User: The target is the flagellar protein FlbD.

Target sequence: MIEVTRLNGKGFMLNALHIEQIESFPDTTITLANGKKFVVKENEDQLQEKIISFYRKIQVISLNQGIEEFE

Starting antibody Fv: VH: EVQLVESGAEVKKPGSSVKVSCKASGGSIRYLVISWVRQAPGQGLEWMGRISLFPVSTRYAQKFQGRVTITADESTSTAYMELSSLRSEDTAVYYCARLILRDGRAIMSYWGQGTTVTVSS VL: QSALTQPASVSGSLGQSVTISCTGTSSDIRDDFKASWYQQHPGKAPNLMIYDTKRRRGVSNRFSGSKSGNTASLTISGLQAEDEADYYCSSSTKNNRTVFGGGTKLTVL

Backbone model:
């Protein structure tokens, strides 16, 4: 589950496994695999980062995959 | 880790199209974000666009909107950039790069070796 | 026209320090300015050196990043001949695209 924010500022939870597509018009629209759509405040990059982080947490990808270390 | 290998150099005529490939080896492209950046001779870096497959997301720089098409094929672990209606100013080295996100910002962490595309009459 | 402004060239002598600036000049650049720095040697692909104020793991500690307002700076201390290269800054836009600065050629004298 990832937390996203409706345009009115109210947060809600989505199962990131159900997210099929993200795009901006200019607000970010999430399209689920079943065709349902949500418009959220997060920009596409913020949202994509949340989705990738979720996949890492549930081990769809390795814990270190996609991590670049900085000092 | 995943390495990016690009297709070989191409010579094209004005008005034609070119399709450059970028194969991810050592892993699947499914969860990668692949960005395309070009560099004309003696010029700077120019971001063209990017793709991810999961979630599906594609973006193009305004300059290339309508001429560039970026796709990916999970089964071959290969991303593609196709540029149409080629002109002499499209002569450049075309790079693919793995894009990662930090603080909601795009960072190009690993780069392919580049593909030289020459457009000449 | 680039939304990020860099000097076209800088130079320094062996062992000295140089600083390359990168200024966000367009309203398209995000308000909490963060830049990345890439080094490019002739004939080679760019190489990520710094994100914001942090070095990429494995990058020499002679390279450092800093910022003030909408200006990011790359400082290279103890200049060596191999530091002679082109340096690009990059940042994300409000519409989730990437822009590069025009690049800075560093000459080591």
């Amino acid at each position: 589950m990832i937390e996203v924010t409706r345009l009115n500022g109210k947060g809600f939870m989505l199962n990131a496994l159900h997210i099929e597509q993200i795009e901006s018009f200019p607000d970010t629209t999430i399209t689920l695999a079943n065709g349902k759509k949500f418009v959220v405040k997060e920009n596409e990059d913020q949202l994509q980062e949340k989705i990738i982080s979720f996949y890492r947490k549930i081990q769809v990808i390795s814990l270190n995959q996609g991590i670049e270390e900085f000092e | 880790e995943v390495q990016l290998v690009e297709s070989g150099a191409e010579v094209k005529k004005p008005g034609s199209s070119v399709k450059v490939s970028c194969k991810a080896s050592g892993g699947s492209i499914r969860y990668l974000v692949i960005s395309w950046v070009r560099q004309a001779p003696g010029q700077g870096l120019e971001w063209m666009g990017r793709i991810s497959l999961f979630p599906v997301s594609t973006r193009y720089a305004q300059k290339f909107q309508g001429r560039v098409t970026i796709t990916a094929d999970e089964s071959t672990s290969t991303a593609y950039m196709e540029l149409s209606s080629l002109r002499s100013e499209d002569t450049a080295v075309y790079y693919c790069a793995r894009l990662i996100l930090r603080d909601g910002r795009a960072i190009m962490s690993y780069w392919g070796q580049g593909t030289t595309v020459t457009v000449s009459s | 026209q680039s939304a990020l402004t860099q000097p076209a060239s800088v130079s320094g002598s062996l062992g000295q320090s140089v600083t390359i600036s990168c200024t966000g000049t367009s309203s398209d650049i995000r308000d909490d300015f963060k830049a990345s720095w890439y080094q490019q040697h002739p004939g080679k692909a760019p190489n990520l050196m710094i994100y914001d104020t942090k070095r990429r793991r494995g990058v020499s500690n002679r390279f450092s990043g800093s910022k003030s307002g909408n200006t990011a700076s790359l400082t290279i201390s103890g200049l060596q001949a191999e530091d002679e290269a082109d340096y690009y800054c990059s940042s994300s836009t409000k519409n989730n695209r990437t822009v590069f600065g025009g690049g800075t050629k560093l000459t080591v004298l």

Advisor: Every structure and change in binding described here is a prediction, not a measurement.

User: With each chain numbered sequentially, what does heavy V56P do?

Advisor: Computed binding goes down. In CDR-H2, heavy Val56 forms backbone-to-backbone hydrogen bonds with target Glu20 and Ile22 and rests against Gln21. The mutant has no reliable pose, but proline lacks a backbone NH and probably disrupts this pairing with the target's strand.

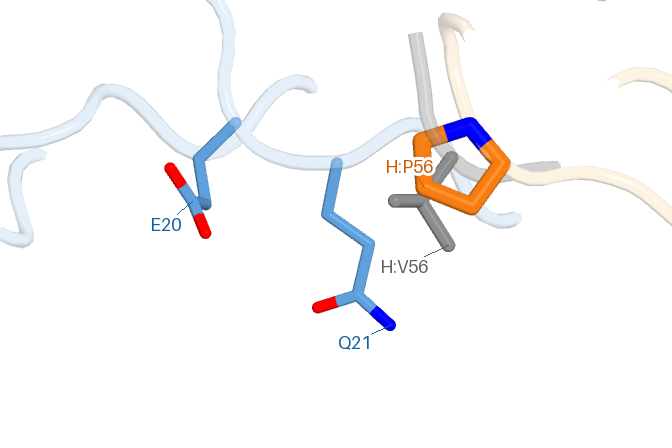
Heavy V56P near target Glu20 and Gln21, with the old side chain gray, the new one orange and target residues blue. In every panel, a dashed line is a polar contact in that particular model; some don't hold up in repeat predictions, and the text doesn't count them.

User: How does light S92Y compare?

Advisor: It ranks worse than the parent sequence. Light Ser92 in CDR-L3 only grazes target Asp45. A large ring may not fit there, though this design's placement is too uncertain to tell.

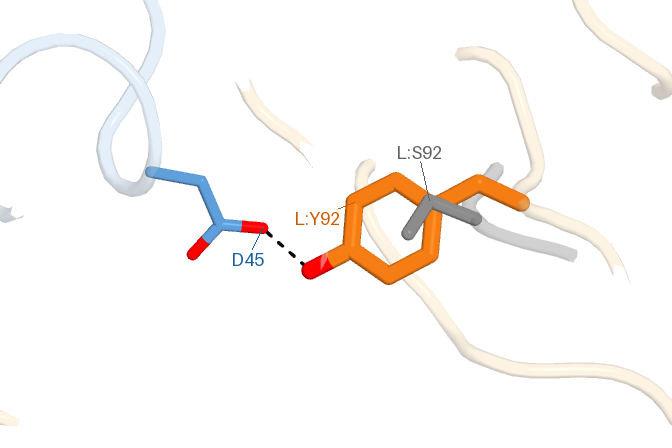
Light S92Y beside target Asp45.

User: What about heavy L32Y together with light R56Y?

Advisor: The pair lowers computed binding. Heavy Leu32 in CDR-H1 hardly reaches target Gln65, whereas light Arg56 in CDR-L2 lies against target Phe70 and forms a salt bridge with Glu68. Losing that charge is a plausible cost, but there is no dependable pose and neither mutation is tested alone.

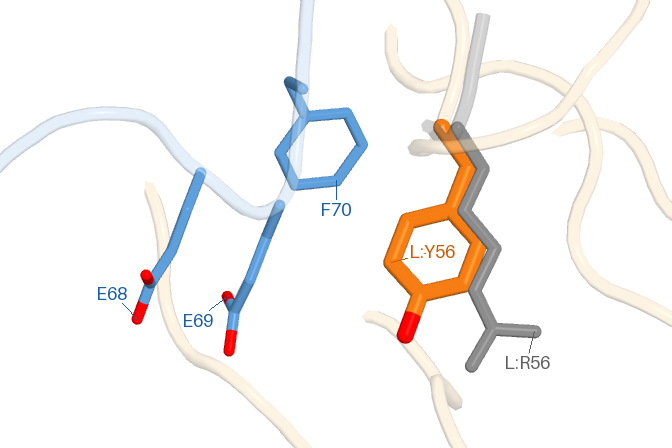
Light R56Y with target Glu68, Glu69 and Phe70.

User: And heavy D103F?

Advisor: This design ranks worse. Heavy Asp103 in CDR-H3 hydrogen-bonds to target Glu49 through its backbone, which phenylalanine could in principle also do. The mutant cannot be placed reliably, so the contacts leave the drop unexplained.

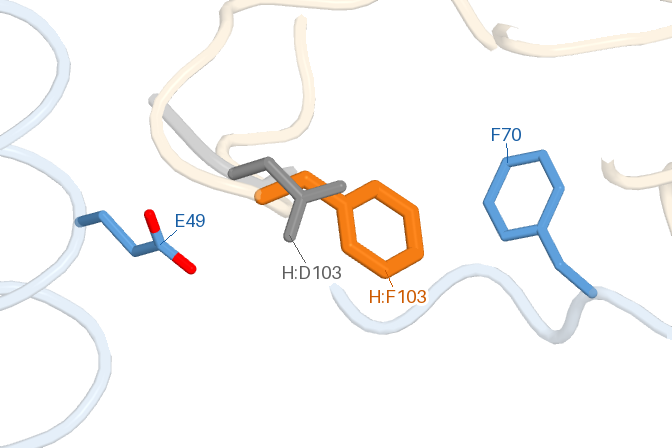
Heavy D103F near target Glu49 and Phe70.

User: What happens with heavy L101F plus heavy S109N?

Advisor: Computed binding goes up, and this design becomes the parent sequence. Both mutations are in CDR-H3. Heavy Phe101 keeps leucine's contacts with target Asp45, Gln48 and Glu49 and reaches farther along the helix to the hydrophobic Ile52. Heavy Asn109 touches target Glu68 as serine does, and adds a hydrogen bond to it.

Among other shifts, heavy Arg50 trades a hydrogen bond to target Gln48 for a salt bridge with Glu44, and heavy Arg59 loses its bridge to target Asp45. Either mutation, or both, could account for the gain.

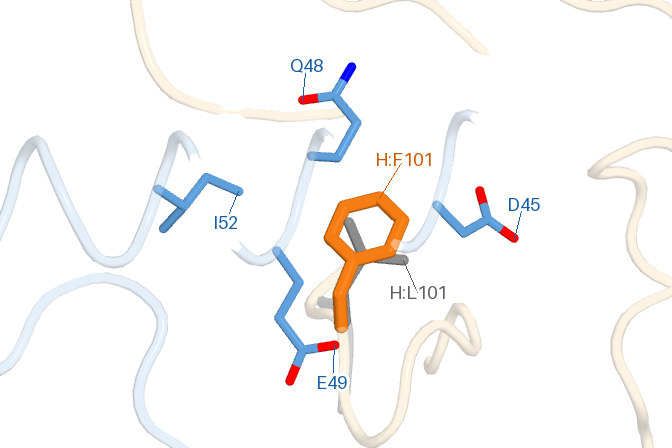
Heavy L101F with target Asp45, Gln48, Glu49 and Ile52.

User: On that background, what does heavy S57N do?

Advisor: It ranks better and is carried forward. Heavy Ser57 in CDR-H2 hydrogen-bonds to target Glu44. Asparagine keeps that bond while also touching target Ile22 and bonding to its backbone. The longer amide seems suited to spanning the target's helix and strand, although a few contacts elsewhere are lost.

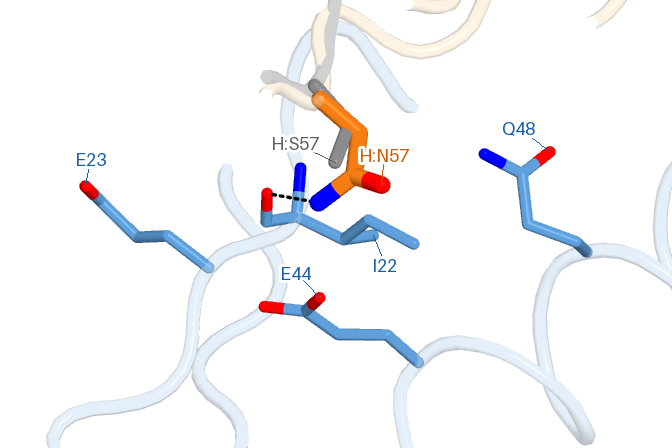
Heavy S57N among target Ile22, Glu23, Glu44 and Gln48.

User: How does heavy G104D fare?

Advisor: Computed binding goes down sharply. The backbone of heavy Gly104 in CDR-H3 hydrogen-bonds to target Glu49. No trustworthy pose emerges for aspartate, which may crowd this close approach and also brings negative charge toward an acidic helix.

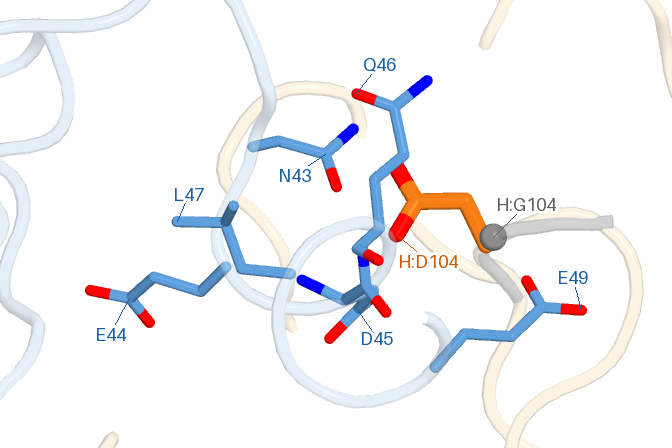
Heavy G104D overlaid on the parent's pose, near target Asp45, Gln46 and Glu49.

User: What about heavy F54L?

Advisor: The design ranks worse. Heavy Phe54 in CDR-H2 only brushes target Tyr55. Leucine sits more fully against it, but heavy Tyr31 loses its own contact with that tyrosine, so the exchange may be a net loss.

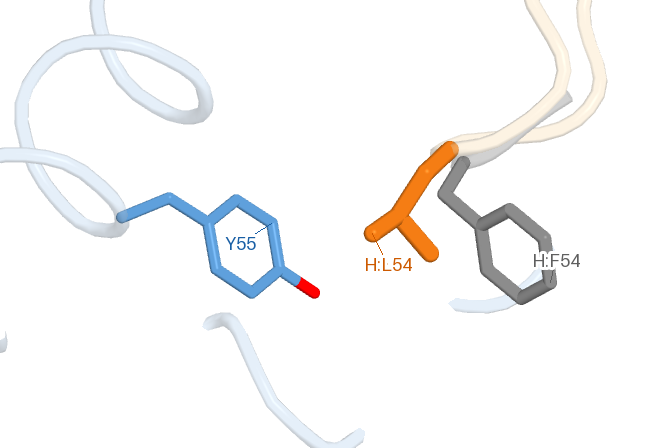
Heavy F54L beside target Tyr55.

User: And heavy F54M combined with light K54E?

Advisor: Computed binding is about unchanged, and the parent sequence stays. Heavy Met54 makes fuller contact with target Tyr55 than phenylalanine does. In CDR-L2, light Glu54 keeps lysine's contact with target Phe70 but not with Glu71. Light Arg55 gains a salt bridge to target Glu71, while heavy Arg102 loses a hydrogen bond to the backbone of target Glu68. The mutations could each be neutral or could offset one another.

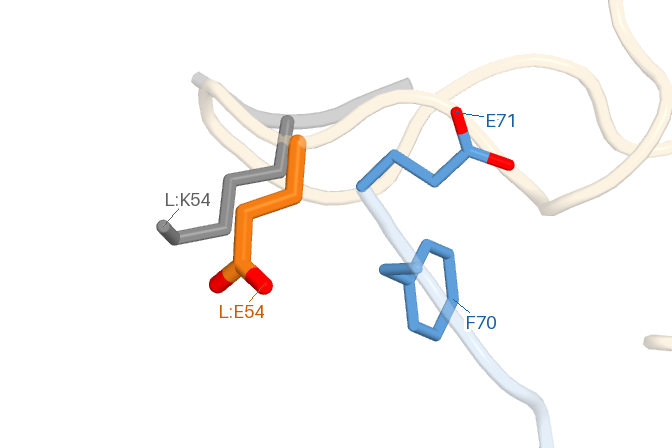
Light K54E with target Phe70 and Glu71.

User: What is the effect of heavy R50H?

Advisor: It ranks far worse. Heavy Arg50 in CDR-H2 forms salt bridges with target Glu44 and Asp45. The mutant's binding mode is uncertain, but histidine is shorter and mostly uncharged, so it probably cannot replace them.

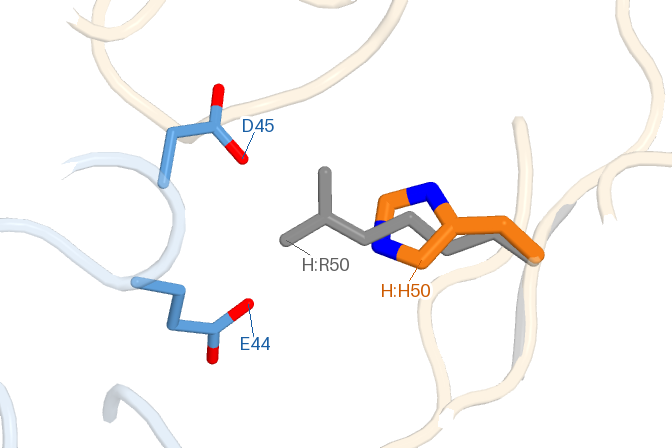
Heavy R50H overlaid on the parent's pose, beside target Glu44 and Asp45.

User: How about heavy S52I?

Advisor: There is a large fall in computed binding. Heavy Ser52 in CDR-H2 hydrogen-bonds to target Gln48. Isoleucine removes the hydroxyl and adds branched bulk. Either could matter, and there is no reliable pose to distinguish them.

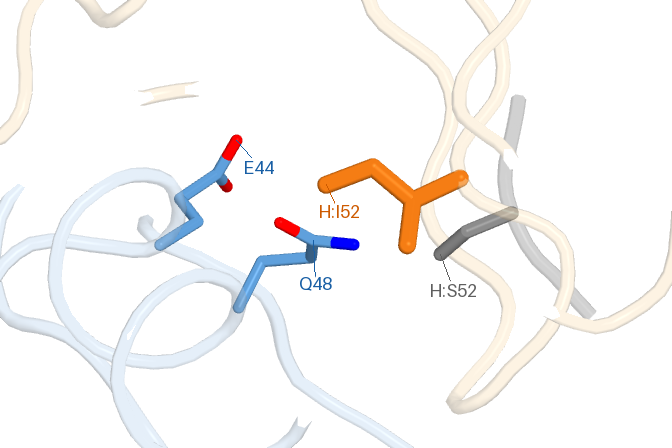
Heavy S52I near target Glu44 and Gln48.

User: What does heavy F101N do?

Advisor: It ranks worse than the parent sequence. Asparagine still touches target Asp45 and Glu49, and adds a hydrogen bond to Asp45, but it gives up the ring's contacts with Gln48 and Ile52. Covering this helix face appears to be worth more than the new polar bond.

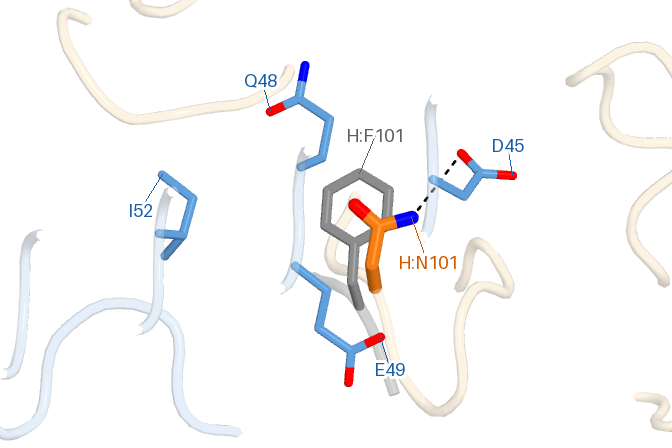
Heavy F101N with target Asp45, Gln48, Glu49 and Ile52.

User: And heavy G104K?

Advisor: Computed binding drops steeply. Lysine leans on target Gln46, but glycine's backbone bond to Glu49 disappears, and heavy Phe101 loses touch with target Ile52. Since both charges fare badly here, the likelier problem is a lack of room, or a loop shape that needs glycine.

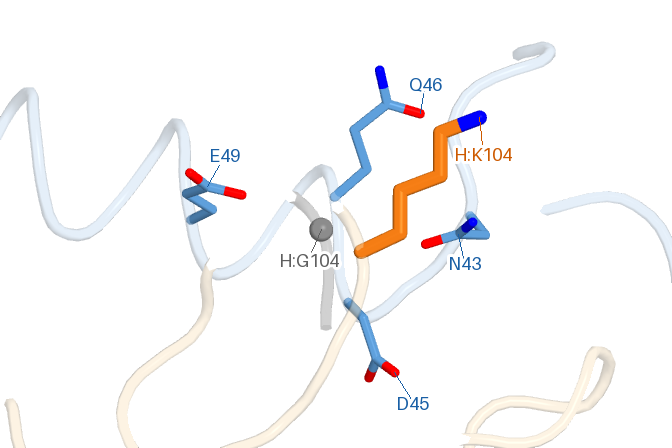
Heavy G104K near target Asn43, Asp45, Gln46 and Glu49.

User: Where does heavy R59Y rank?

Advisor: Far worse than the parent sequence. Heavy Arg59 in CDR-H2 forms a salt bridge with target Glu44. Tyrosine touches the same glutamate and hydrogen-bonds to it, which suggests that a neutral contact is a poor substitute for the positive charge.

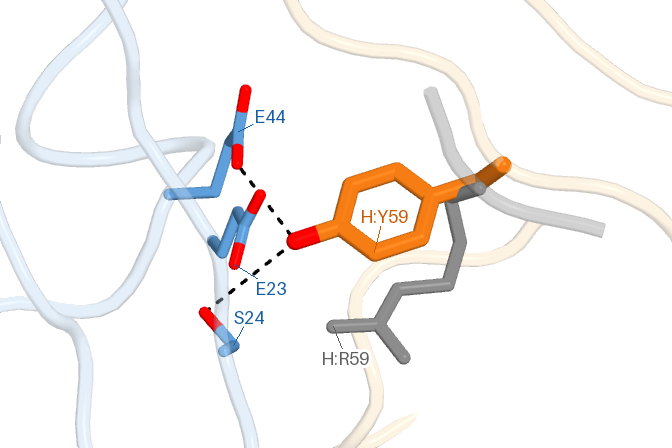
Heavy R59Y with target Glu23, Ser24 and Glu44.

User: What happens with light N96S?

Advisor: Computed binding goes up, and the mutation joins the parent sequence. Light Asn96 in CDR-L3 touches target Glu44 and hydrogen-bonds to its backbone. Serine does the same with both Glu44 and Asp45, perhaps because it fits more closely against the start of the helix. Light Lys94 also gains a backbone hydrogen bond to target Asn43, while light Arg30 swaps its salt bridge with target Asp45 for contact with Gln46.

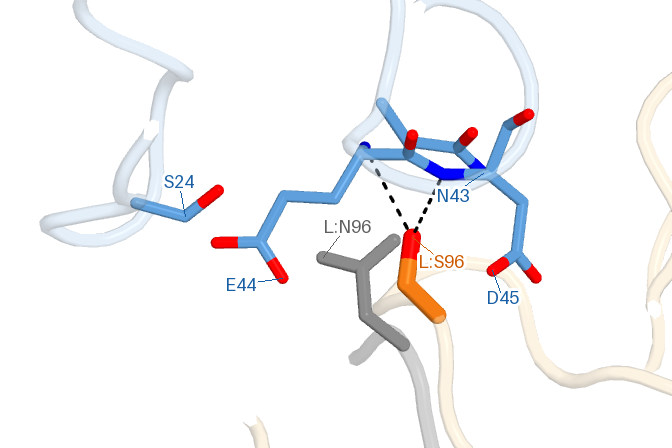
Light N96S among target Ser24, Asn43, Glu44 and Asp45.

User: What about heavy S52H together with light K54H?

Advisor: This design ranks far worse. Heavy His52 retains serine's hydrogen bond to target Gln48 and presses against target Gln48 and Ile52. Light His54 stays on target Phe70 but loses Glu71. The contacts alone do not explain so large a drop. Crowding at heavy position 52 would fit the S52I result too, but the two mutations are not separated here.

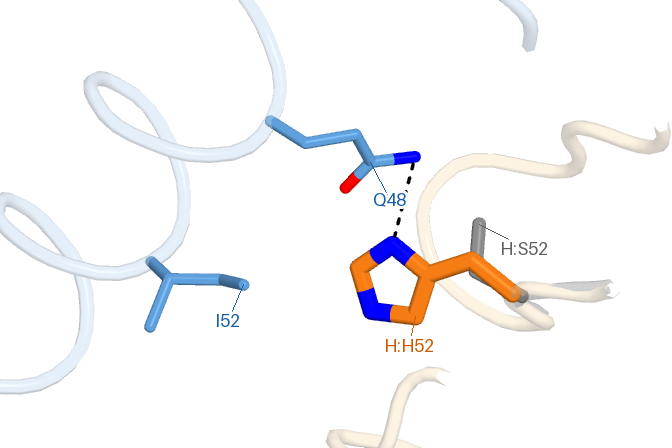
Heavy S52H beside target Gln48 and Ile52.

User: Which design ranks best overall?

Advisor: The one carrying heavy S57N, L101F and S109N with light N96S. Its computed binding is far better than that of the starting sequence, and its interface is predicted with confidence.

Final sequence: VH: EVQLVESGAEVKKPGSSVKVSCKASGGSIRYLVISWVRQAPGQGLEWMGRISLFPVNTRYAQKFQGRVTITADESTSTAYMELSSLRSEDTAVYYCARLIFRDGRAIMNYWGQGTTVTVSS VL: QSALTQPASVSGSLGQSVTISCTGTSSDIRDDFKASWYQQHPGKAPNLMIYDTKRRRGVSNRFSGSKSGNTASLTISGLQAEDEADYYCSSSTKNSRTVFGGGTKLTVL

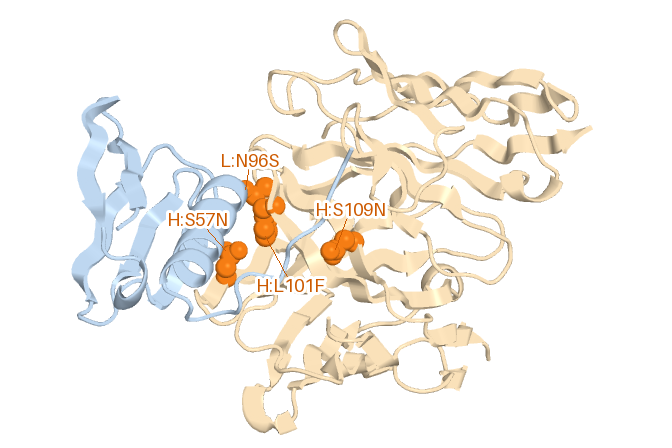
The final complex, with the target pale blue, the antibody pale orange and side chains that differ from the start as orange spheres.

User: What does this target want from a binder?

Advisor: The predictions favor positive charge facing target Glu44 and Asp45, supplied by heavy Arg59 and Arg50, and a large hydrophobic side chain at heavy 101 reaching along the helix to target Ile52. Around these they favor compact hydrogen-bonding residues: heavy Ser52 at target Gln48, heavy Asn57 between strand and helix, and light Ser96 at the start of the helix.

Backbone contacts also appear important, with heavy Val56 pairing with the target's strand and heavy Gly104 bonding to target Glu49. In the model, heavy Tyr31 covers target Tyr55, Val60 and Ile61, while light CDR-L2, nearby framework residues and heavy Asn109 hold the target's tail from Glu68 to Glu71, though none of these is tested alone.

The predictions argue against proline at heavy 56, bulk at heavy 52 or light 92, charged side chains at heavy 104, and removing the charge at heavy 50 or 59. Added contact is no guarantee of better computed binding, especially when it displaces a salt bridge or existing packing.